Substitutions in a minibinder against an Amycolatopsis polyketide cyclase/dehydrase

Target, a polyketide cyclase/dehydrase from Amycolatopsis: MAKIQRISVHGHTSASPDTVYALLVDREHWPDWSPMGSFRLLDKGDANGLGALGVFSTNGVNSCEEVIALEPGKRFGYSLKKGLPVRDYRAYVDLTPERDGTAIHWHSTFTAKIPGTGWFHRRFLGHFIGRMVESLVARASRGAP

Starting minibinder, 63 residues: DEIEEKIRRMLKKYPPVFDDDDDEPDFGDNMTDDEIVEYLKKNPKAYKLFKLYYKLLSNFLKR

Backbone model:
């Protein structure tokens, strides 16, 4: 059994949890503020968007991601179905209200499909998620009251 | 060596992230940059993974 890998990145924005959540659920516009590339919806999921399946294309890397959690103002979650040689990739973005805005916790777990590559994924995917959080903070702060 | 230069640039830009202790460290957690370069040059599957992340992160490597 391959070792479970964990990524955990924290950020803070002056924007409200509802503002941050609205940016997260709008995957079509992630390319406008983040390092993610173009987006295409494959399946809309249920009436609220749970189970929605979409593809991001970032510099020739295609990732197919499914929405697995939608808790307004609190949590956005997704799983990676294709794009990286990993298994059971699940990620959550947890939003906690604070006096001056929102604490953001973007975290994920997975196992490496290729034996011995877990450290590689943790290092480089960890930095990519770090840039995602930085970009989310910057974008949300522009919309803060 | 173009391959080695790309690997070293990526390793310099994205250093290891300090993390909480794990009970079982992964294979590569203690590798030096020189060891990583040699590992990638000798292992096609690992090099393919390097190329994937190089593309994914390319906007940050050149700017």

The site centred on a helical stretch of the target, from Thr117 to Arg131, rich in aromatic and basic side chains and bordered by Pro35, Val61, Leu84 and Pro85. The binder met it mainly through helix 3, the end of helix 1 and the loop following helix 1. All structures and effects on binding were computed rather than measured. Each variant was built on and compared with the best design so far, termed the reference.

For the binder substitution Asp22Gly, the predicted outcome was essentially no change in affinity. This loop position lost its salt bridge to target Lys3, which therefore appeared dispensable. The starting design remained the reference.

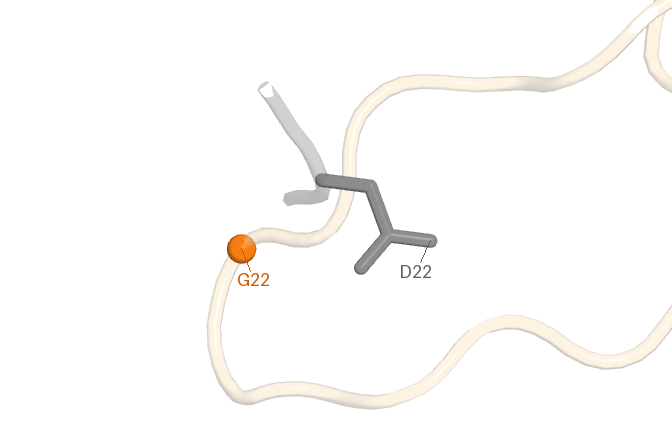
Asp22Gly, with the old binder overlaid on the new pose; close-ups show old side chains in gray, new ones in orange and target residues in blue, though none is near enough here. These views use one predicted model apiece and draw its polar contacts as dashes; the text follows the consensus of the predictions, so the two can differ.

The Leu56Tyr form was predicted to perform far worse than the reference. In helix 3, Leu56 had nestled against target Thr58, Val61 and Phe128. The variant could not be placed reliably, perhaps because this space did not accommodate a large phenolic ring.

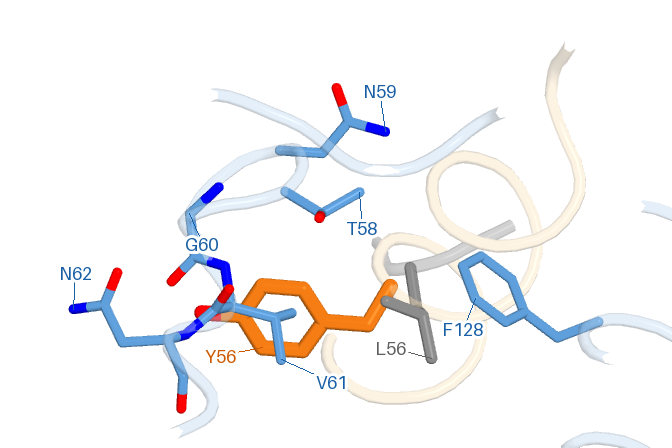
Leu56Tyr overlaid on the earlier pose, beside target Thr58, Val61 and Phe128.

Engineered into the reference, Tyr14Val tightened predicted binding and was carried forward. This loop residue kept its backbone hydrogen bond to target Arg123 and its contacts with target Phe124 and His127, and now also leaned against Arg123. Binder Met10 reached target Phe120, and binder Lys13 no longer lay near the like-charged target Arg131. A nonpolar side chain may have suited this aromatic surface better, although binder Pro15 and Val17 lost their contacts with His127.

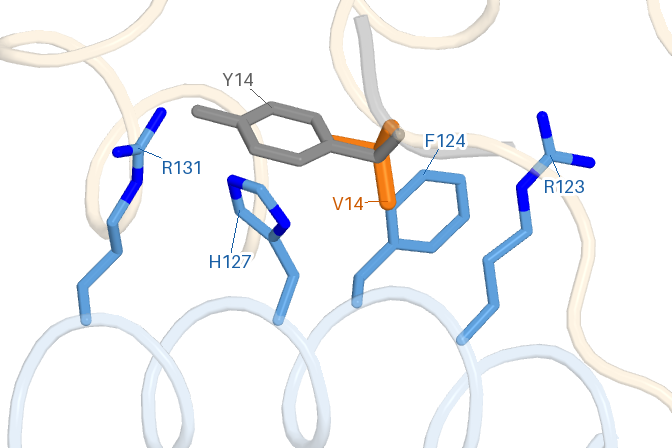
Tyr14Val with target Arg123, Phe124, His127 and Arg131.

Following Met10Tyr, computed affinity decreased sharply. The helix 1 methionine had touched target Phe120 and Phe124, whereas tyrosine reached only Phe124. A rigid ring may have fitted less readily, but the contacts did not fully explain so large a loss.

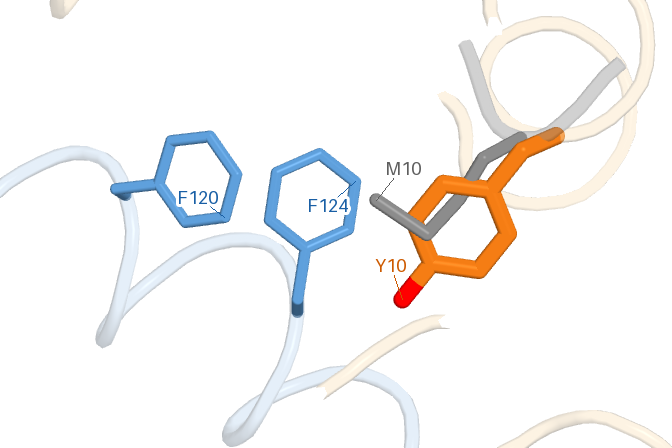
Met10Tyr with target Phe120 and Phe124.

Variant Lys13Glu + Asp26Glu + Leu49Ile + Lys55Ala had a predicted affinity similar to the reference and was not retained. Glu13 gained a salt bridge to target Arg131, and Glu26 preserved those to target Lys3 and Arg122. Ile49 stayed in leucine's pocket, exchanging target His121 for Ile114, while Ala55 lost touch with target Val61. Gains and losses may have cancelled.

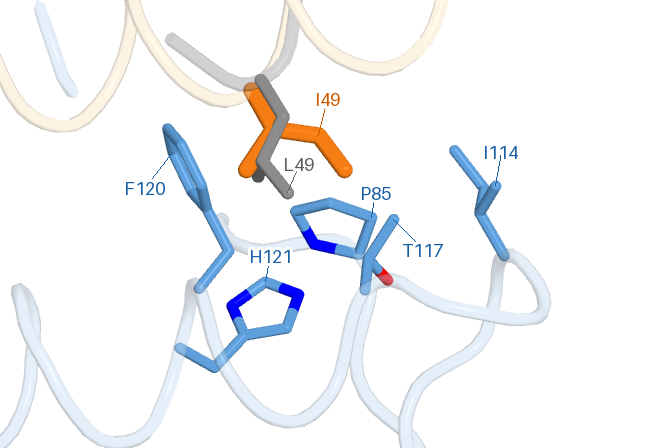
Leu49Ile with target Pro85, Ile114, Thr117, Phe120 and His121.

The Phe60Ile variant's affinity was expected to stay level with the reference, which was kept. Isoleucine met the same target residues, Pro35, Phe128 and Arg131, suggesting that this end of helix 3 did not require an aromatic ring.

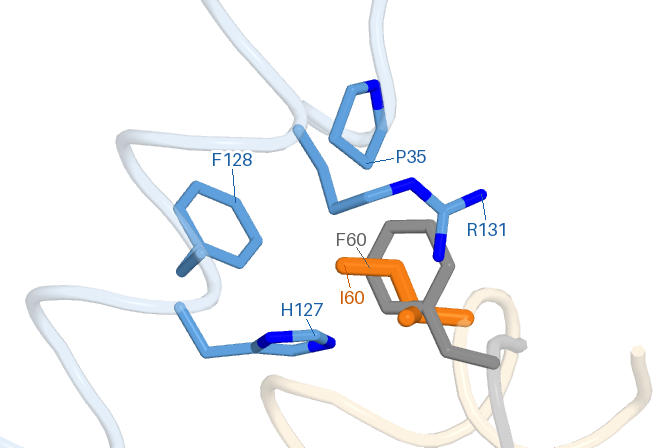
Phe60Ile with target Pro35, Phe128 and Arg131.

For Pro15Val + Asp19Tyr + Ile36Tyr + Tyr53Glu, the prediction was a large loss of affinity, with no dependable binding geometry. Ile36 had rested on target Trp119, and Tyr53 among target Leu84, Phe120, His121, Phe124 and Leu125. A charge in that largely nonpolar cluster was a plausible cause, but was not tested alone.

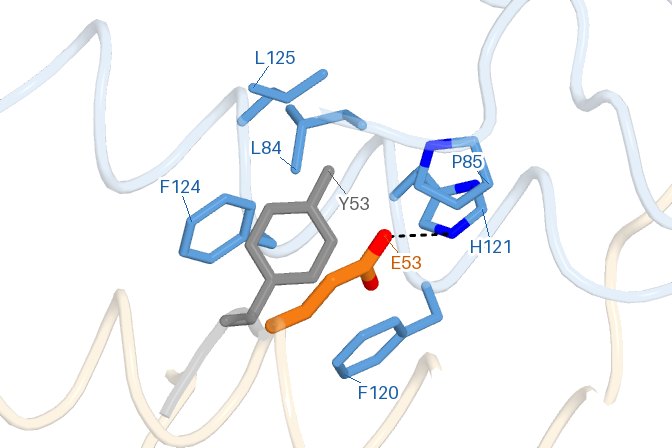
Tyr53Glu with target Leu84, Phe120, His121 and Phe124.

The Lys55Pro form was predicted to perform on a par with the reference and was not adopted. Although proline often disrupts helices, it maintained the backbone hydrogen bond to target Asn59 and the contact with target Val61. The lysine charge seemed unnecessary.

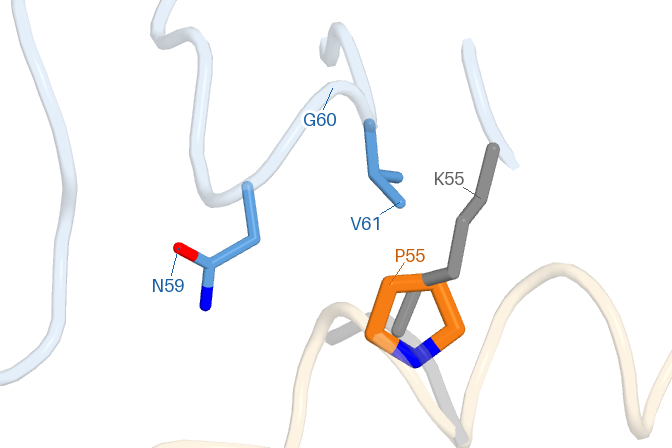
Lys55Pro with target Asn59, Gly60 and Val61.

Introduced together, Arg9Phe + Met10Phe + Val14Ala + Asn59Asp greatly loosened modelled binding. Phe10 missed target Phe120, and Ala14 no longer pressed against target Arg123, though its backbone hydrogen bond survived. Binder positions 9 and 59 had little or no target contact before or after, so poorer packing at 10 and 14 was the likelier explanation.

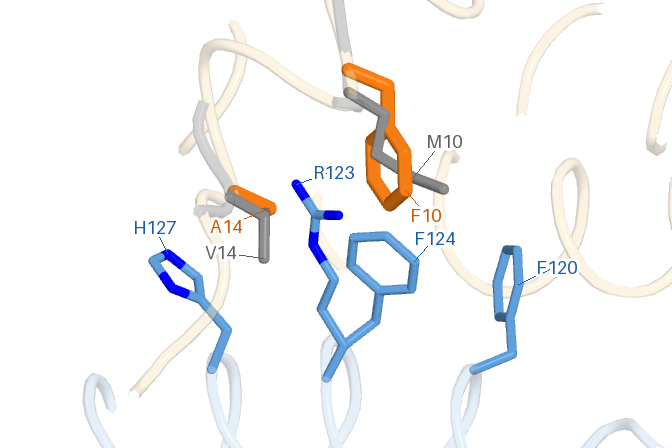
Val14Ala and Met10Phe with target Phe120, Arg123, Phe124 and His127.

After Asp26Tyr + Leu49Lys + Leu57Ile + Phe60Tyr, predicted affinity fell steeply, and the complex could not be modelled with confidence. The set removed an acid paired with target Lys3 and Arg122, put a charge beside target Pro85 and Phe120, and altered side chains facing target Phe128. These effects could not be separated.

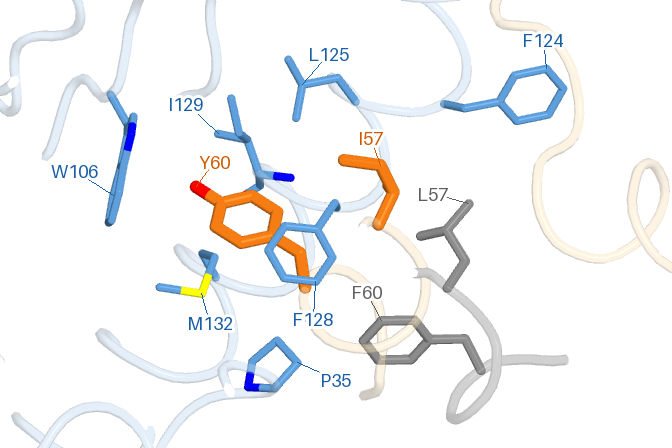
Phe60Tyr and Leu57Ile overlaid on the earlier pose, near target Pro35, Phe124 and Phe128.

Variant Leu49Lys had a much lower predicted affinity than the reference, again without a reliable placement. Leucine had occupied a pocket formed by target Pro85, Thr117, Phe120 and His121, where burying a charge was probably costly. This substitution alone could have accounted for the preceding result.

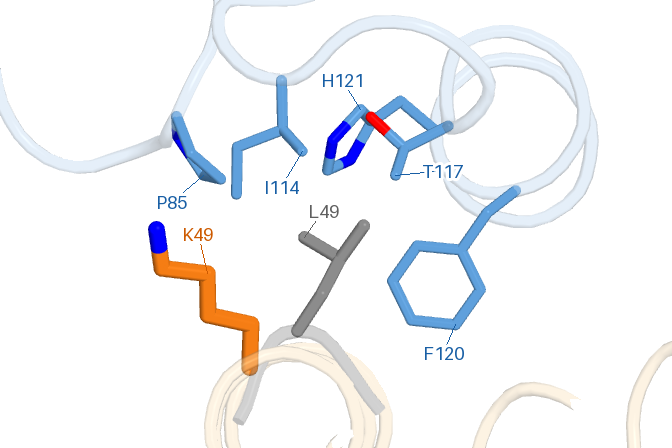
Leu49Lys with target Pro85, Thr117, Phe120 and His121.

The Leu49Tyr variant's affinity was expected to sink far below the reference. Tyrosine touched target Pro85, Ile114 and Phe120 but gave up Thr117 and His121, suggesting that the ring could not settle where leucine had.

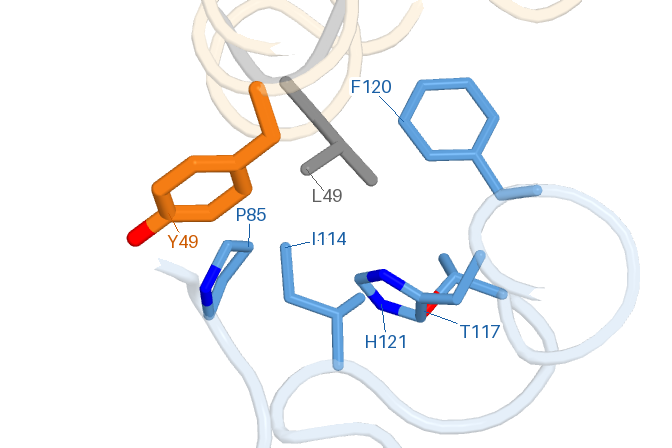
Leu49Tyr with target Pro85, Ile114, Thr117 and Phe120.

For Met10Leu + Val14Ser + Lys45Ala + Ser58Gln, the predicted outcome was a loss of affinity. Ser14 hydrogen-bonded to target His127, and Gln58 added packing against target Asn59. These gains apparently did not offset the packing lost between binder positions 10, 14 and 45 and target Phe120, Arg123 and Ile114, respectively.

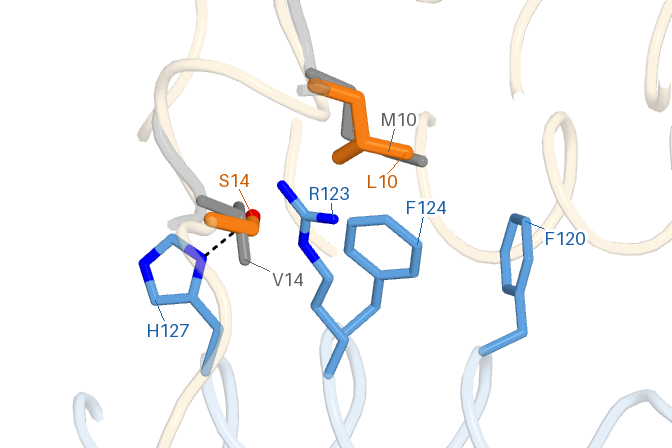
Val14Ser and Met10Leu with target Phe120, Arg123, Phe124 and His127.

The Val14Ser + Leu57Phe + Asn59Gly + Phe60Leu form was predicted to perform far worse than the reference. Phe57 added target His127 to its contacts with Phe124 and Phe128, Leu60 kept the former partners, and Gly59 remained peripheral. Ser14 again lost packing against target Arg123, making this small polar residue a possible, unproven cause.

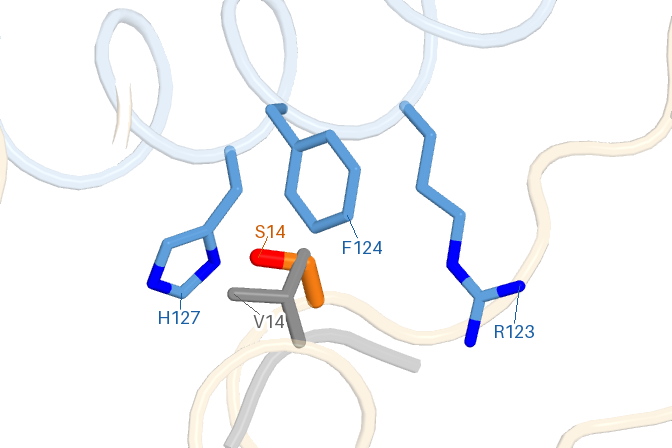
Val14Ser with target Arg123, Phe124 and His127.

Placed in the reference, Val14Gln greatly weakened predicted binding. Glutamine retained only target His127, losing Phe124 and Arg123, and the backbone hydrogen bonds from binder positions 11 and 14 to Arg123 disappeared. A polar side chain here appeared to unseat the neighbouring backbone.

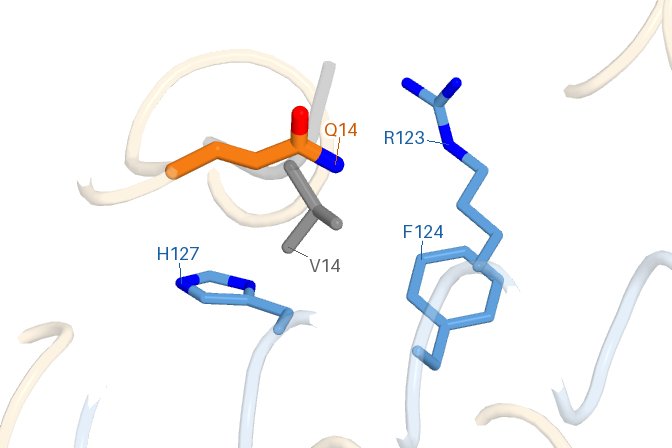
Val14Gln with target Arg123, Phe124 and His127.

Following Leu49Asn, computed affinity dropped markedly. Asparagine kept only target Pro85, losing Thr117, Phe120 and His121. Since it is not much smaller than leucine, its polarity was the more likely problem.

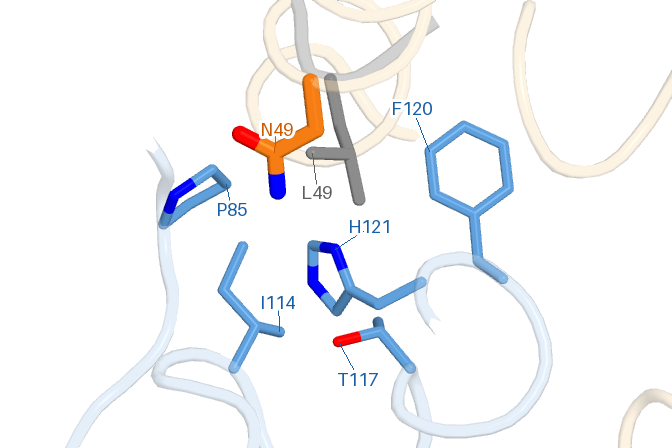
Leu49Asn with target Pro85, Thr117, Phe120 and His121.

Variant Tyr53Phe had a far lower predicted affinity than the reference and yielded no trustworthy complex. Tyrosine had lain among target Leu84, Phe120, Phe124 and Leu125 while hydrogen-bonding to target His121. Because only the hydroxyl was removed, that bond probably helped to position helix 3.

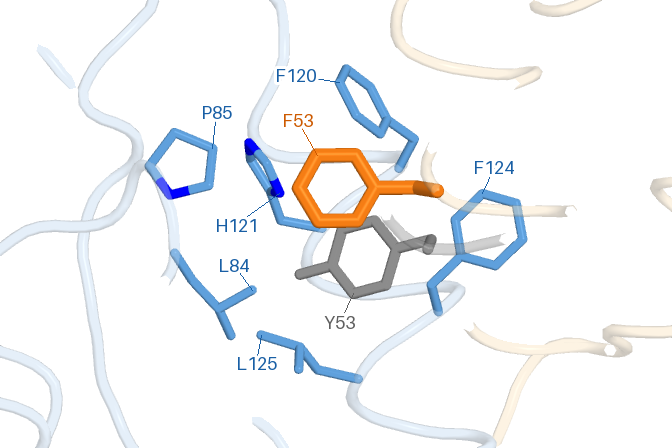
Tyr53Phe with target Leu84, Phe120, His121 and Phe124.

The affinity of Val14Phe + Leu49Ile + Leu57Phe + Phe60Ile was expected to rise above the reference, and this variant replaced it. Phe14 lay against target Phe124 and His127 and kept the backbone bond to Arg123. Ile49 added target Ile114 to all of leucine's partners, Phe57 added target His127, and Ile60 preserved the existing contacts. Binder Pro15 and Val17 also re-engaged target His127. Fuller enclosure of that histidine may have helped, but no single substitution could be credited.

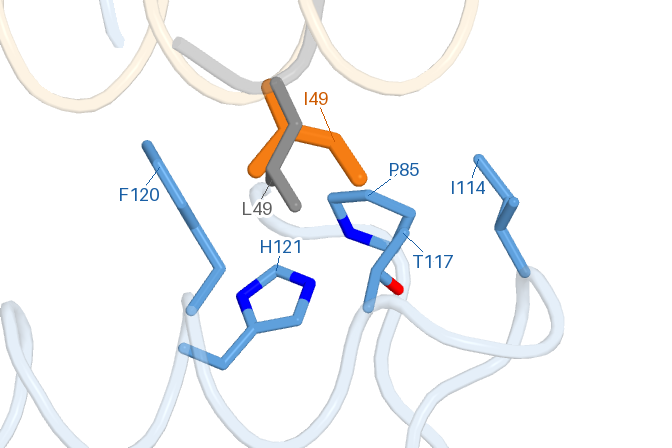
Leu49Ile with target Pro85, Ile114, Thr117, Phe120 and His121.

For Pro16Ile + Asp29Pro + Leu40Glu + Tyr53Gly, a large loss of affinity was predicted, and the binder's placement became uncertain. Pro16 had touched target Arg123, Asp29 had paired with target Arg122, and Leu40 had covered target Phe120. Removing the Tyr53 side chain may have sufficed, given the Tyr53Phe result, though the other substitutions could have contributed.

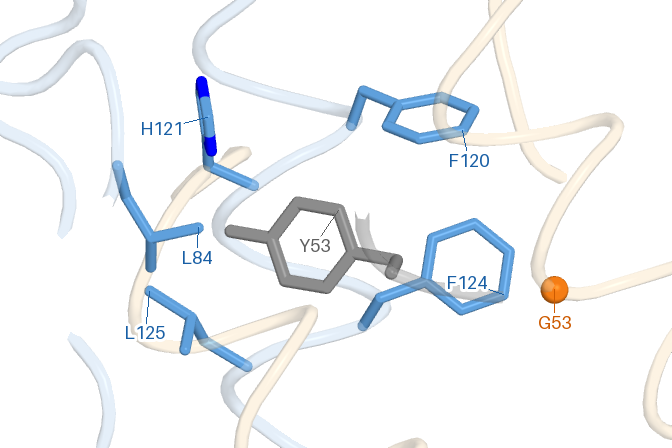
Tyr53Gly overlaid on the earlier pose, near target Leu84, Phe120, His121 and Phe124.

The best design overall carried Tyr14Phe + Leu49Ile + Leu57Phe + Phe60Ile relative to the start. It was predicted to bind far better than the starting design, through a confidently modelled interface.

Final sequence: DEIEEKIRRMLKKFPPVFDDDDDEPDFGDNMTDDEIVEYLKKNPKAYKIFKLYYKLFSNILKR

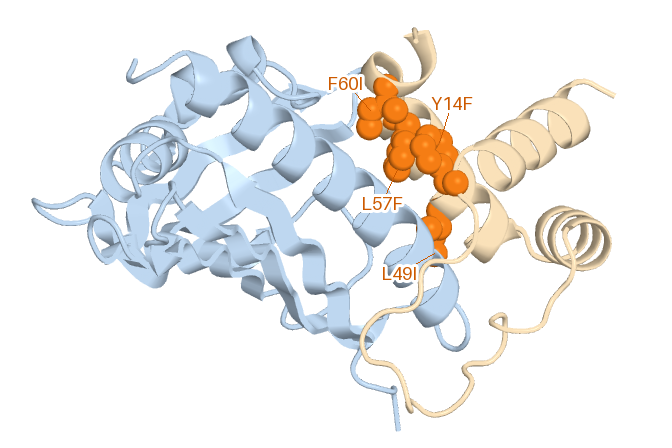
The final complex, with the target pale blue, the binder pale orange and side chains differing from the start as orange spheres.

Overall, the predictions favored a binder that covered the target's aromatic helix with closely fitted, mostly nonpolar side chains. In binder helix 3, they favored tyrosine at 53, hydrogen-bonded to target His121; leucine or isoleucine at 49, between target Pro85 and Phe120; and leucine at 56, beside target Val61 and Phe128. Binder position 57 accommodated leucine or phenylalanine, and 60 phenylalanine or isoleucine. Binder position 14 fared best with valine or, in combination, phenylalanine against target Phe124 and His127, and methionine was best left at 10. The charges at binder positions 22 and 55 appeared expendable. The changes to avoid, according to the predictions, were charged, polar or bulky aromatic residues at 49, polar and possibly very small residues at 14, tyrosine at 10 or 56, and loss of the hydroxyl at 53.